# Reading a minibinder interface on a DUF1877 family protein

The surface covered here belongs to a DUF1877 family protein from Thiocystis violascens. It combines two helical stretches, rich in aliphatic and aromatic side chains, with nearby loops and a scattering of charges. A 63-residue minibinder lies against it, mainly using its first and third helices.

Target sequence: MSILCSLYRLTEQQSKNLLVFPEAVSDLLGYAPPPTKSSFLSRIFGKSRNDEPSPRRKLDPVVESETLELNQAWHILHYLLSGSDAEGEWPSAFIMSGGHKIGPDLGYGPARLLNTELSKEVADFLSAPSRQALNAAYVAQDIQAAKIYWQVASEPNERQRQIEELWSMVQDMRTYFDRTAQAGSSILVHIY

Starting binder: MTEEEKLYLMGNVKNLMMVYTEGEDFKWLKRKAEEFMKALDEGRDEEAERLAREMRDYVAERL

Co-folded model of the target and the binder:
């Protein structure tokens, strides 16, 4: 069983809608709406000023061109960037912590919104890592001791290919966050 | 309300505060958020819920 992570770039209007109607997060992520026998937020926010039920806000899913999949590499990327196997310090820990919790726990915590300001902080951070630093941190004994969800290859050539793949993903994240900062957009982080 | 529900509601009130960064709408939300926190601190759960709903409706009408 694999835990995955994907990043979703949101327009200003999408992020505003999520801040006001957090239950719509499942729409943006492409999930069916969760069944609501008793929802704490629905009880409080599901009424109009006349105690009438409010319509559920529906949003379109984020398109693939605005999505960056970290997939199974999220935990090793987090470890190599932050130096931590769990939460860490902002901004290097952005994959696992920080931002603003949106909606319910979807299995591995709620989705988290990195607003424009926070996304710019991550963009600035991502300008600093080097290939050499990533390689130096990629130590099988340390990664295994930290119980990272990643299998370091035992063969040296395959291990180097892993490092090259991970570095390519760091550069993909760098580009993704730089373009987000330039657009004044925000990013939704979802571990699932 | 349970403690988990209070924290979740507080998080949603904080999220509403993020929609504006300045101006009269921000000032109004800030004053309401302070009233909300006072109601929670004083155990007035129904008042806190009503304040949170008022804040959500205020922002939703202006989207």
């Amino acid at each position: 069983m694999s835990i995955l992570c994907s990043l979703y770039r949101l327009t200003e209007q999408q992020s505003k809608n999520l801040l006001v109607f957090p239950e719509a997060v499942s729409d943006l992520l492409g999930y069916a709406p969760p069944p609501t026998k008793s929802s704490f937020l629905s009880r409080i926010f599901g009424k109009s000023r006349n105690d009438e039920p409010s319509p559920r806000r529906k949003l379109d899913p984020v398109v693939e061109s605005e999505t960056l999949e970290l997939n199974q590499a999220w935990h090793i990327l987090h470890y190599l960037l932050s130096g931590s196997d769990a939460e860490g310090e902002w901004p290097s820990a952005f994959i696992m912590s920080g931002g603003h919790k949106i909606g319910p726990d979807l299995g591995y915590g709620p989705a988290r919104l990195l607003n424009t300001e926070l996304s710019k902080e991550v963009a600035d951070f991502l300008s600093a890592p080097s290939r050499q630093a990533l390689n130096a941190a990629y130590v099988a004994q340390d990664i295994q001791a930290a119980k990272i969800y990643w299998q370091v290859a035992s063969e040296p050539n395959e291990r180097q290919r892993q490092i090259e793949e991970l570095w390519s993903m760091v550069q993909d994240m760098r580009t993704y966050f730089d373009r987000t900062a330039q657009a004044g957009s925000s990013i939704l982080v979802h571990i699932y | 309300m349970t403690e988990e529900e209070k924290l979740y509601l507080m998080g949603n009130v904080k999220n509403l505060m993020m929609v504006y960064t300045e101006g009269e709408d921000f000032k109004w939300l800030k004053r309401k958020a302070e009233e909300f926190m006072k109601a929670l601190d004083e155990g007035r759960d129904e008042e806190a819920e009503r304040l949170a709903r008022e804040m959500r409706d205020y922002v939703a009408e202006r989207l």

All structures and binding changes here come from a computational model of the interface, not from measurement. Each design makes one change to the binder and is compared with the baseline, the best design up to that point.

## 1. Leu63→Ile

With Leu63→Ile, the design is expected to be a stronger binder, and it becomes the baseline. This final residue rests against target Lys16 and Val20 both before and after. Isoleucine's branching may fit better, but the contacts alone do not explain the gain.

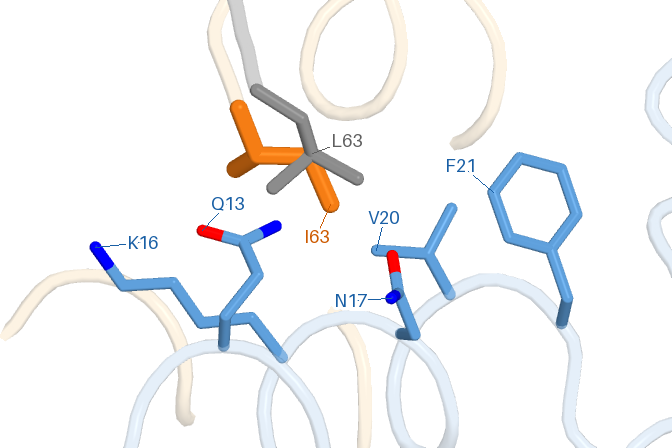
Leu63→Ile near target Lys16, Asn17 and Val20, with the old side chain gray, the new one orange and target residues blue. The close-ups each come from a single predicted structure, whose polar contacts are dashed; a bond that most other predictions lack is treated as absent in the text.

## 2. Glu4→Pro

Glu4→Pro leaves predicted binding about the same, so the baseline stays. Neither residue makes lasting contact with the target. Proline is often tolerated in a helix's first turn, which may explain why it costs so little.

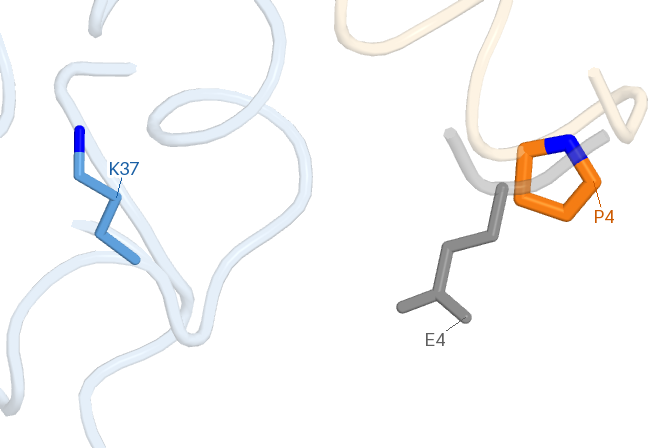
Glu4→Pro, shown with target Lys37.

## 3. Met18→Asn

A weaker binder is expected from Met18→Asn, which is dropped. From helix 1, methionine reaches target Leu19, His100 and Asn115. The shorter, polar asparagine only grazes Leu19 and His100, suggesting that this spot needs length and a nonpolar surface.

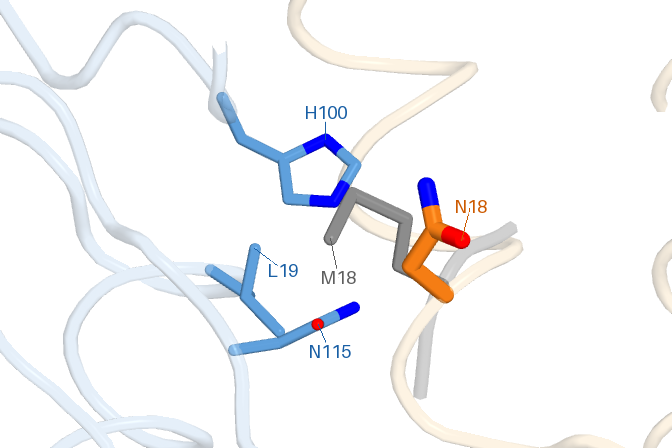
Met18→Asn beside target Leu19, His100 and Asn115.

## 4. Ile63→Ser

Ile63→Ser is expected to make a much weaker binder and is not kept. Isoleucine covers target Lys16 and Val20, whereas serine holds no persistent contact. A small hydroxyl side chain probably leaves the valine and the lysine's hydrocarbon stem exposed.

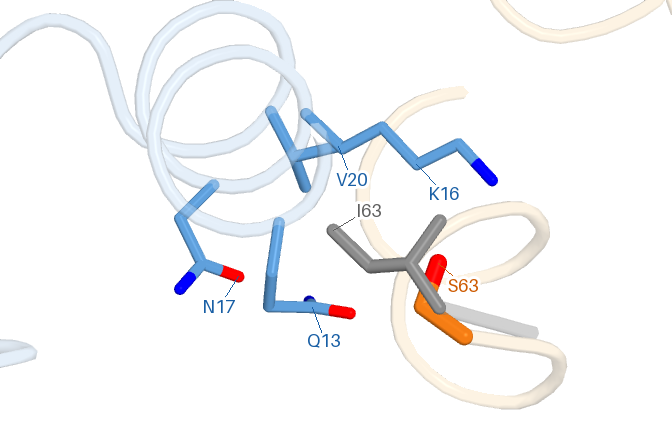
Ile63→Ser near target Lys16, Asn17 and Val20.

## 5. Val19→Leu

The Val19→Leu design is expected to be a weaker binder, so valine stays. Either side chain on helix 1 meets target Lys16 and Leu19. However, binder Asn12 loses target Leu41, and binder Met18 loses target Leu19. The extra bulk may nudge the helix away.

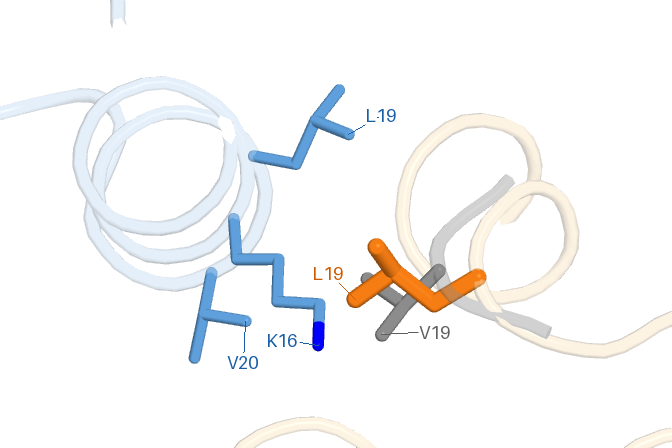
Val19→Leu among target Lys16, Leu19 and Val20.

## 6. Val59→Ala

Val59→Ala yields what is expected to be a stronger binder and is carried forward. This helix 3 position touches target Val20 with either residue, so the contacts offer no explanation. Alanine favors helices and may also allow a closer approach.

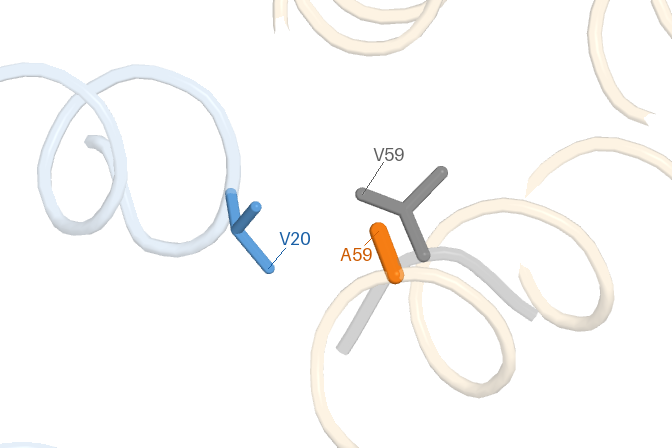
Val59→Ala next to target Val20.

## 7. Leu9→Pro

For Leu9→Pro, the expectation is a far weaker binder, and the baseline stands. Leucine sits against target Phe40 and Ile44; with proline, the binder cannot be placed reliably. Lacking a backbone NH, proline probably distorts helix 1 while also removing hydrophobic surface.

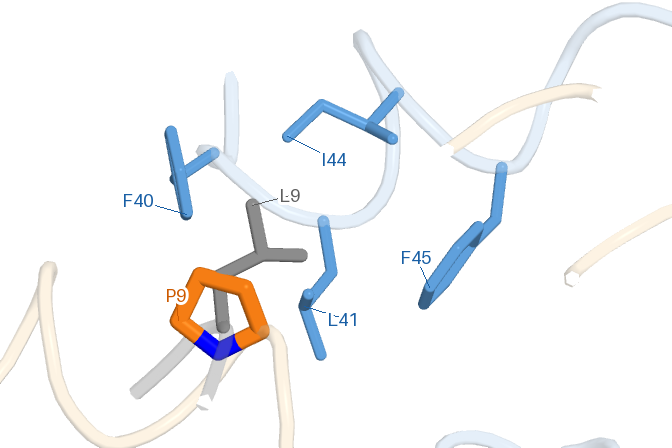
Leu9→Pro, laid onto the earlier design's pose, with target Phe40, Leu41, Ile44 and Phe45.

## 8. Ile63→Asp

Ile63→Asp is expected to give a weaker binder and is set aside. Packing against target Lys16, Asn17 and Val20 gives way to a hydrogen bond with target Gln13 and salt bridges with target Lys16 and Arg57. These may explain why aspartate costs less than serine, yet they apparently cannot replace the nonpolar contact.

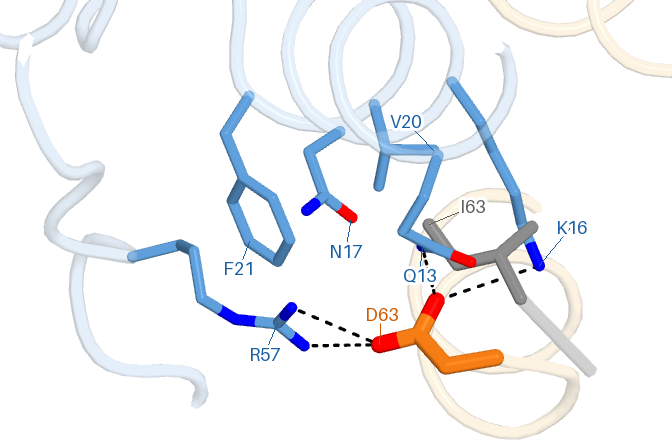
Ile63→Asp with target Gln13, Lys16, Asn17, Val20 and Arg57.

## 9. Asn12→Trp

A weaker binder is the expected result of Asn12→Trp, so asparagine remains. On helix 1, it contacts target Leu41 and Phe45. Tryptophan keeps Phe45 and hydrogen-bonds to the backbone of target Leu19, but binder Asn15 loses its bond to the target Lys101 backbone, and binder Leu16 leaves target Val20. The large ring seems to displace its neighbors.

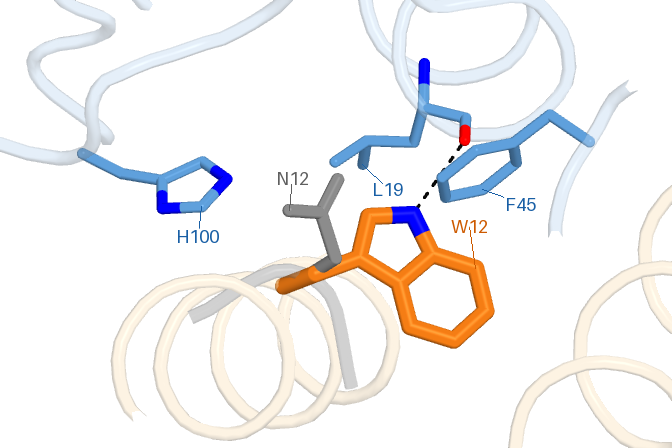
Asn12→Trp near target Leu19, Phe45 and His100, with the old binder laid onto the new pose.

## 10. Leu16→Ile

Leu16→Ile is expected to produce a much stronger binder, and it becomes the baseline. Leucine presses on target Val20, while isoleucine only brushes it. Elsewhere on helix 1, Tyr8 gains a hydrogen bond to target Glu23, Asn12 bonds to the target Val20 backbone, and Leu9 trades target Ile44 for Phe45. Although some other contacts disappear, the helix appears to settle into a better position.

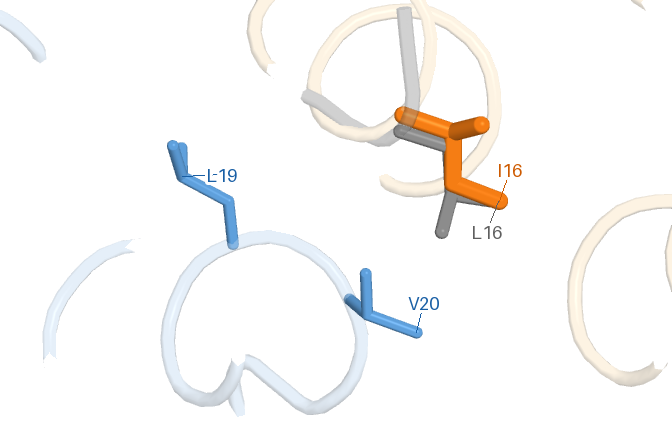
Leu16→Ile beside target Leu19 and Val20.

## 11. Glu5→Phe

With Glu5→Phe, a weaker binder is expected, and the baseline holds. This helix 1 glutamate lies against target Phe40 and forms a salt bridge with target Arg43. Phenylalanine touches both but cannot pair charges, and binder Leu9 loses target Phe40 and Phe45. Added hydrophobic surface apparently does not compensate.

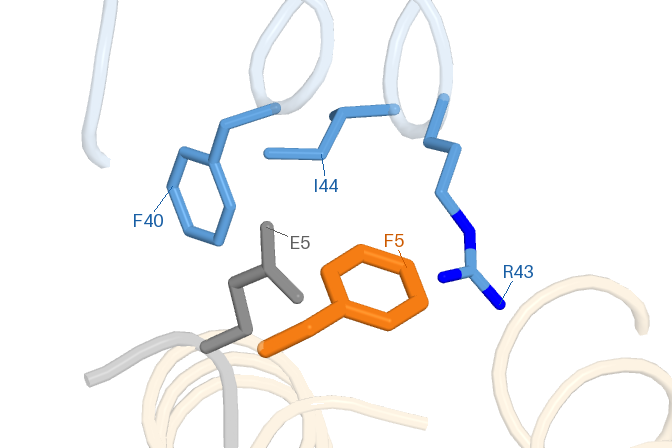
Glu5→Phe with target Phe40, Arg43 and Ile44.

## 12. Met1→Phe

The Met1→Phe design is expected to be a far weaker binder and is discarded. The terminal methionine has no stable partner in the baseline, whereas phenylalanine reaches target Phe40. Meanwhile, binder Tyr8 and Asn12 lose their hydrogen bonds to target Glu23 and Val20. The new aromatic contact may pull helix 1 out of position.

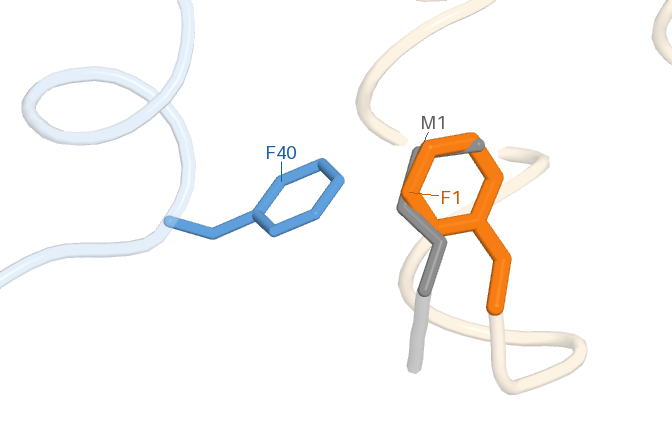
Met1→Phe near target Phe40, with the old binder laid onto the new pose.

## 13. Arg53→Met

A much weaker binder is expected from Arg53→Met, so arginine stays. From helix 3, it hydrogen-bonds to the target Ile44 backbone and lies against Ile44 and Phe45. Methionine retains only the Ile44 packing, and the bonds from binder Tyr8 and Asn12 vanish too. Arginine may therefore anchor the whole pose.

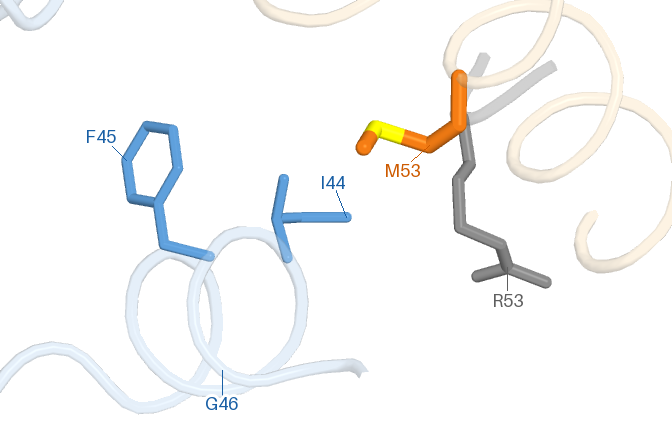
Arg53→Met beside target Ile44, Phe45 and Gly46.

## 14. Glu5→Asp

Glu5→Asp is expected to leave a far weaker binder and is not adopted. Aspartate still touches target Phe40 but loses the salt bridge to target Arg43, while binder Tyr8, Asn12 and Asn15 lose hydrogen bonds. Together with the phenylalanine result, this suggests that both charge and reach matter.

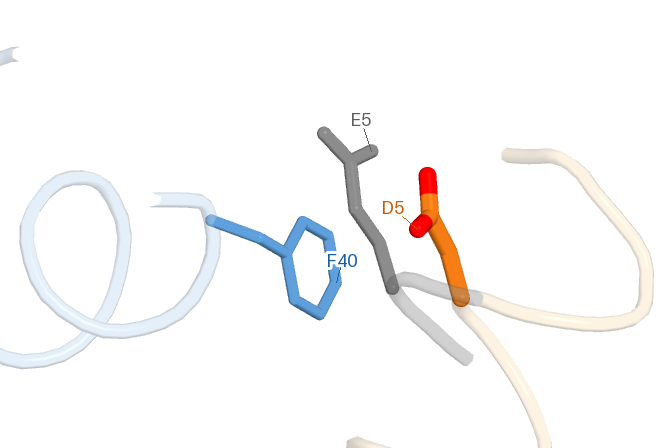
Glu5→Asp near target Phe40, with the old binder laid onto the new pose.

## 15. Leu9→Phe

Leu9→Phe makes for what is expected to be a weaker binder, and leucine is retained. Leucine contacts target Phe40 and Phe45, whereas the ring meets target Ile44 instead. Binder Arg53 also loses target Phe45. The site probably suits leucine's shape better than a rigid ring.

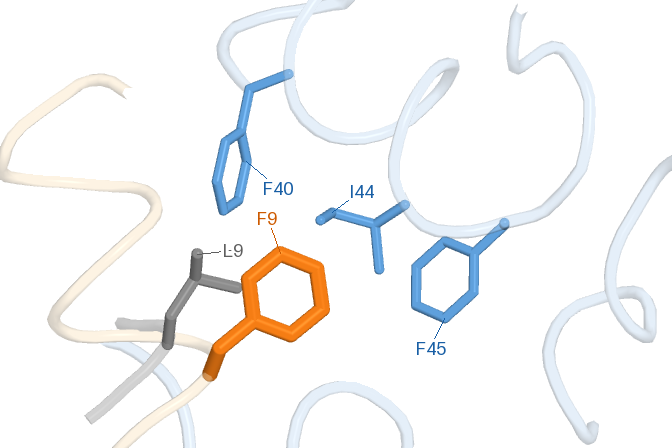
Leu9→Phe among target Phe40, Ile44 and Phe45.

## 16. Arg56→Ile

No appreciable change in binding is expected from Arg56→Ile, and the baseline stays. This helix 3 arginine bonds to the target Val20 backbone, pairs with target Glu23, and lies against target Val20, Phe21 and Phe45. Isoleucine keeps only Phe45. The contacts do not explain why so much loss costs so little.

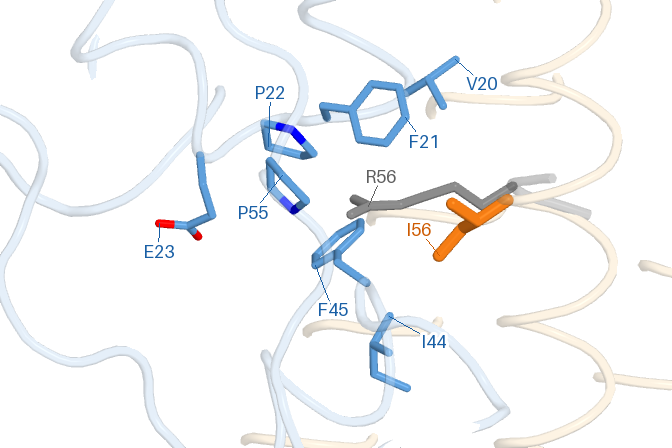
Arg56→Ile with target Val20, Phe21, Glu23 and Phe45.

## What the predictions favor

The best design combines Leu16→Ile, Val59→Ala and Leu63→Ile. It is expected to be a much stronger binder than the starting design, and its interface is modelled with confidence.

Final binder: MTEEEKLYLMGNVKNIMMVYTEGEDFKWLKRKAEEFMKALDEGRDEEAERLAREMRDYAAERI

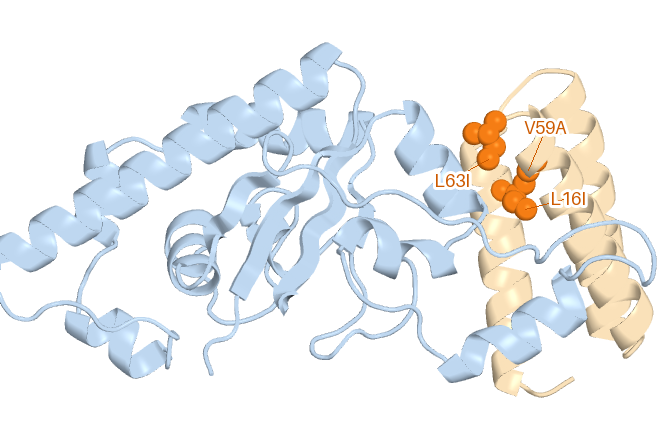
The final complex, with the target pale blue, the binder pale orange and side chains that differ from the start as orange spheres.

Around target Lys16, Leu19 and Val20, the predictions favor carefully sized nonpolar side chains: isoleucine at binder positions 16 and 63, methionine at 18, valine at 19 and alanine at 59. Against target Phe40 and Phe45, they favor leucine at binder position 9.

Polar contacts appear to hold this packing in place. Binder Glu5 supplies a long acidic side chain for target Arg43, and binder Arg53 a hydrogen-bond donor for the target Ile44 backbone. Binder Tyr8 and Asn12 bond to target Glu23 and the Val20 backbone, and designs that lose both bonds are predicted to bind much more weakly. Binder positions 4 and 56 tolerate the replacements tried.

The predictions argue against proline within helix 1 at binder position 9, small polar residues at 18 or 63, a shortened acid at 5, methionine at 53, and added bulk at 1, 5, 9, 12 or 19.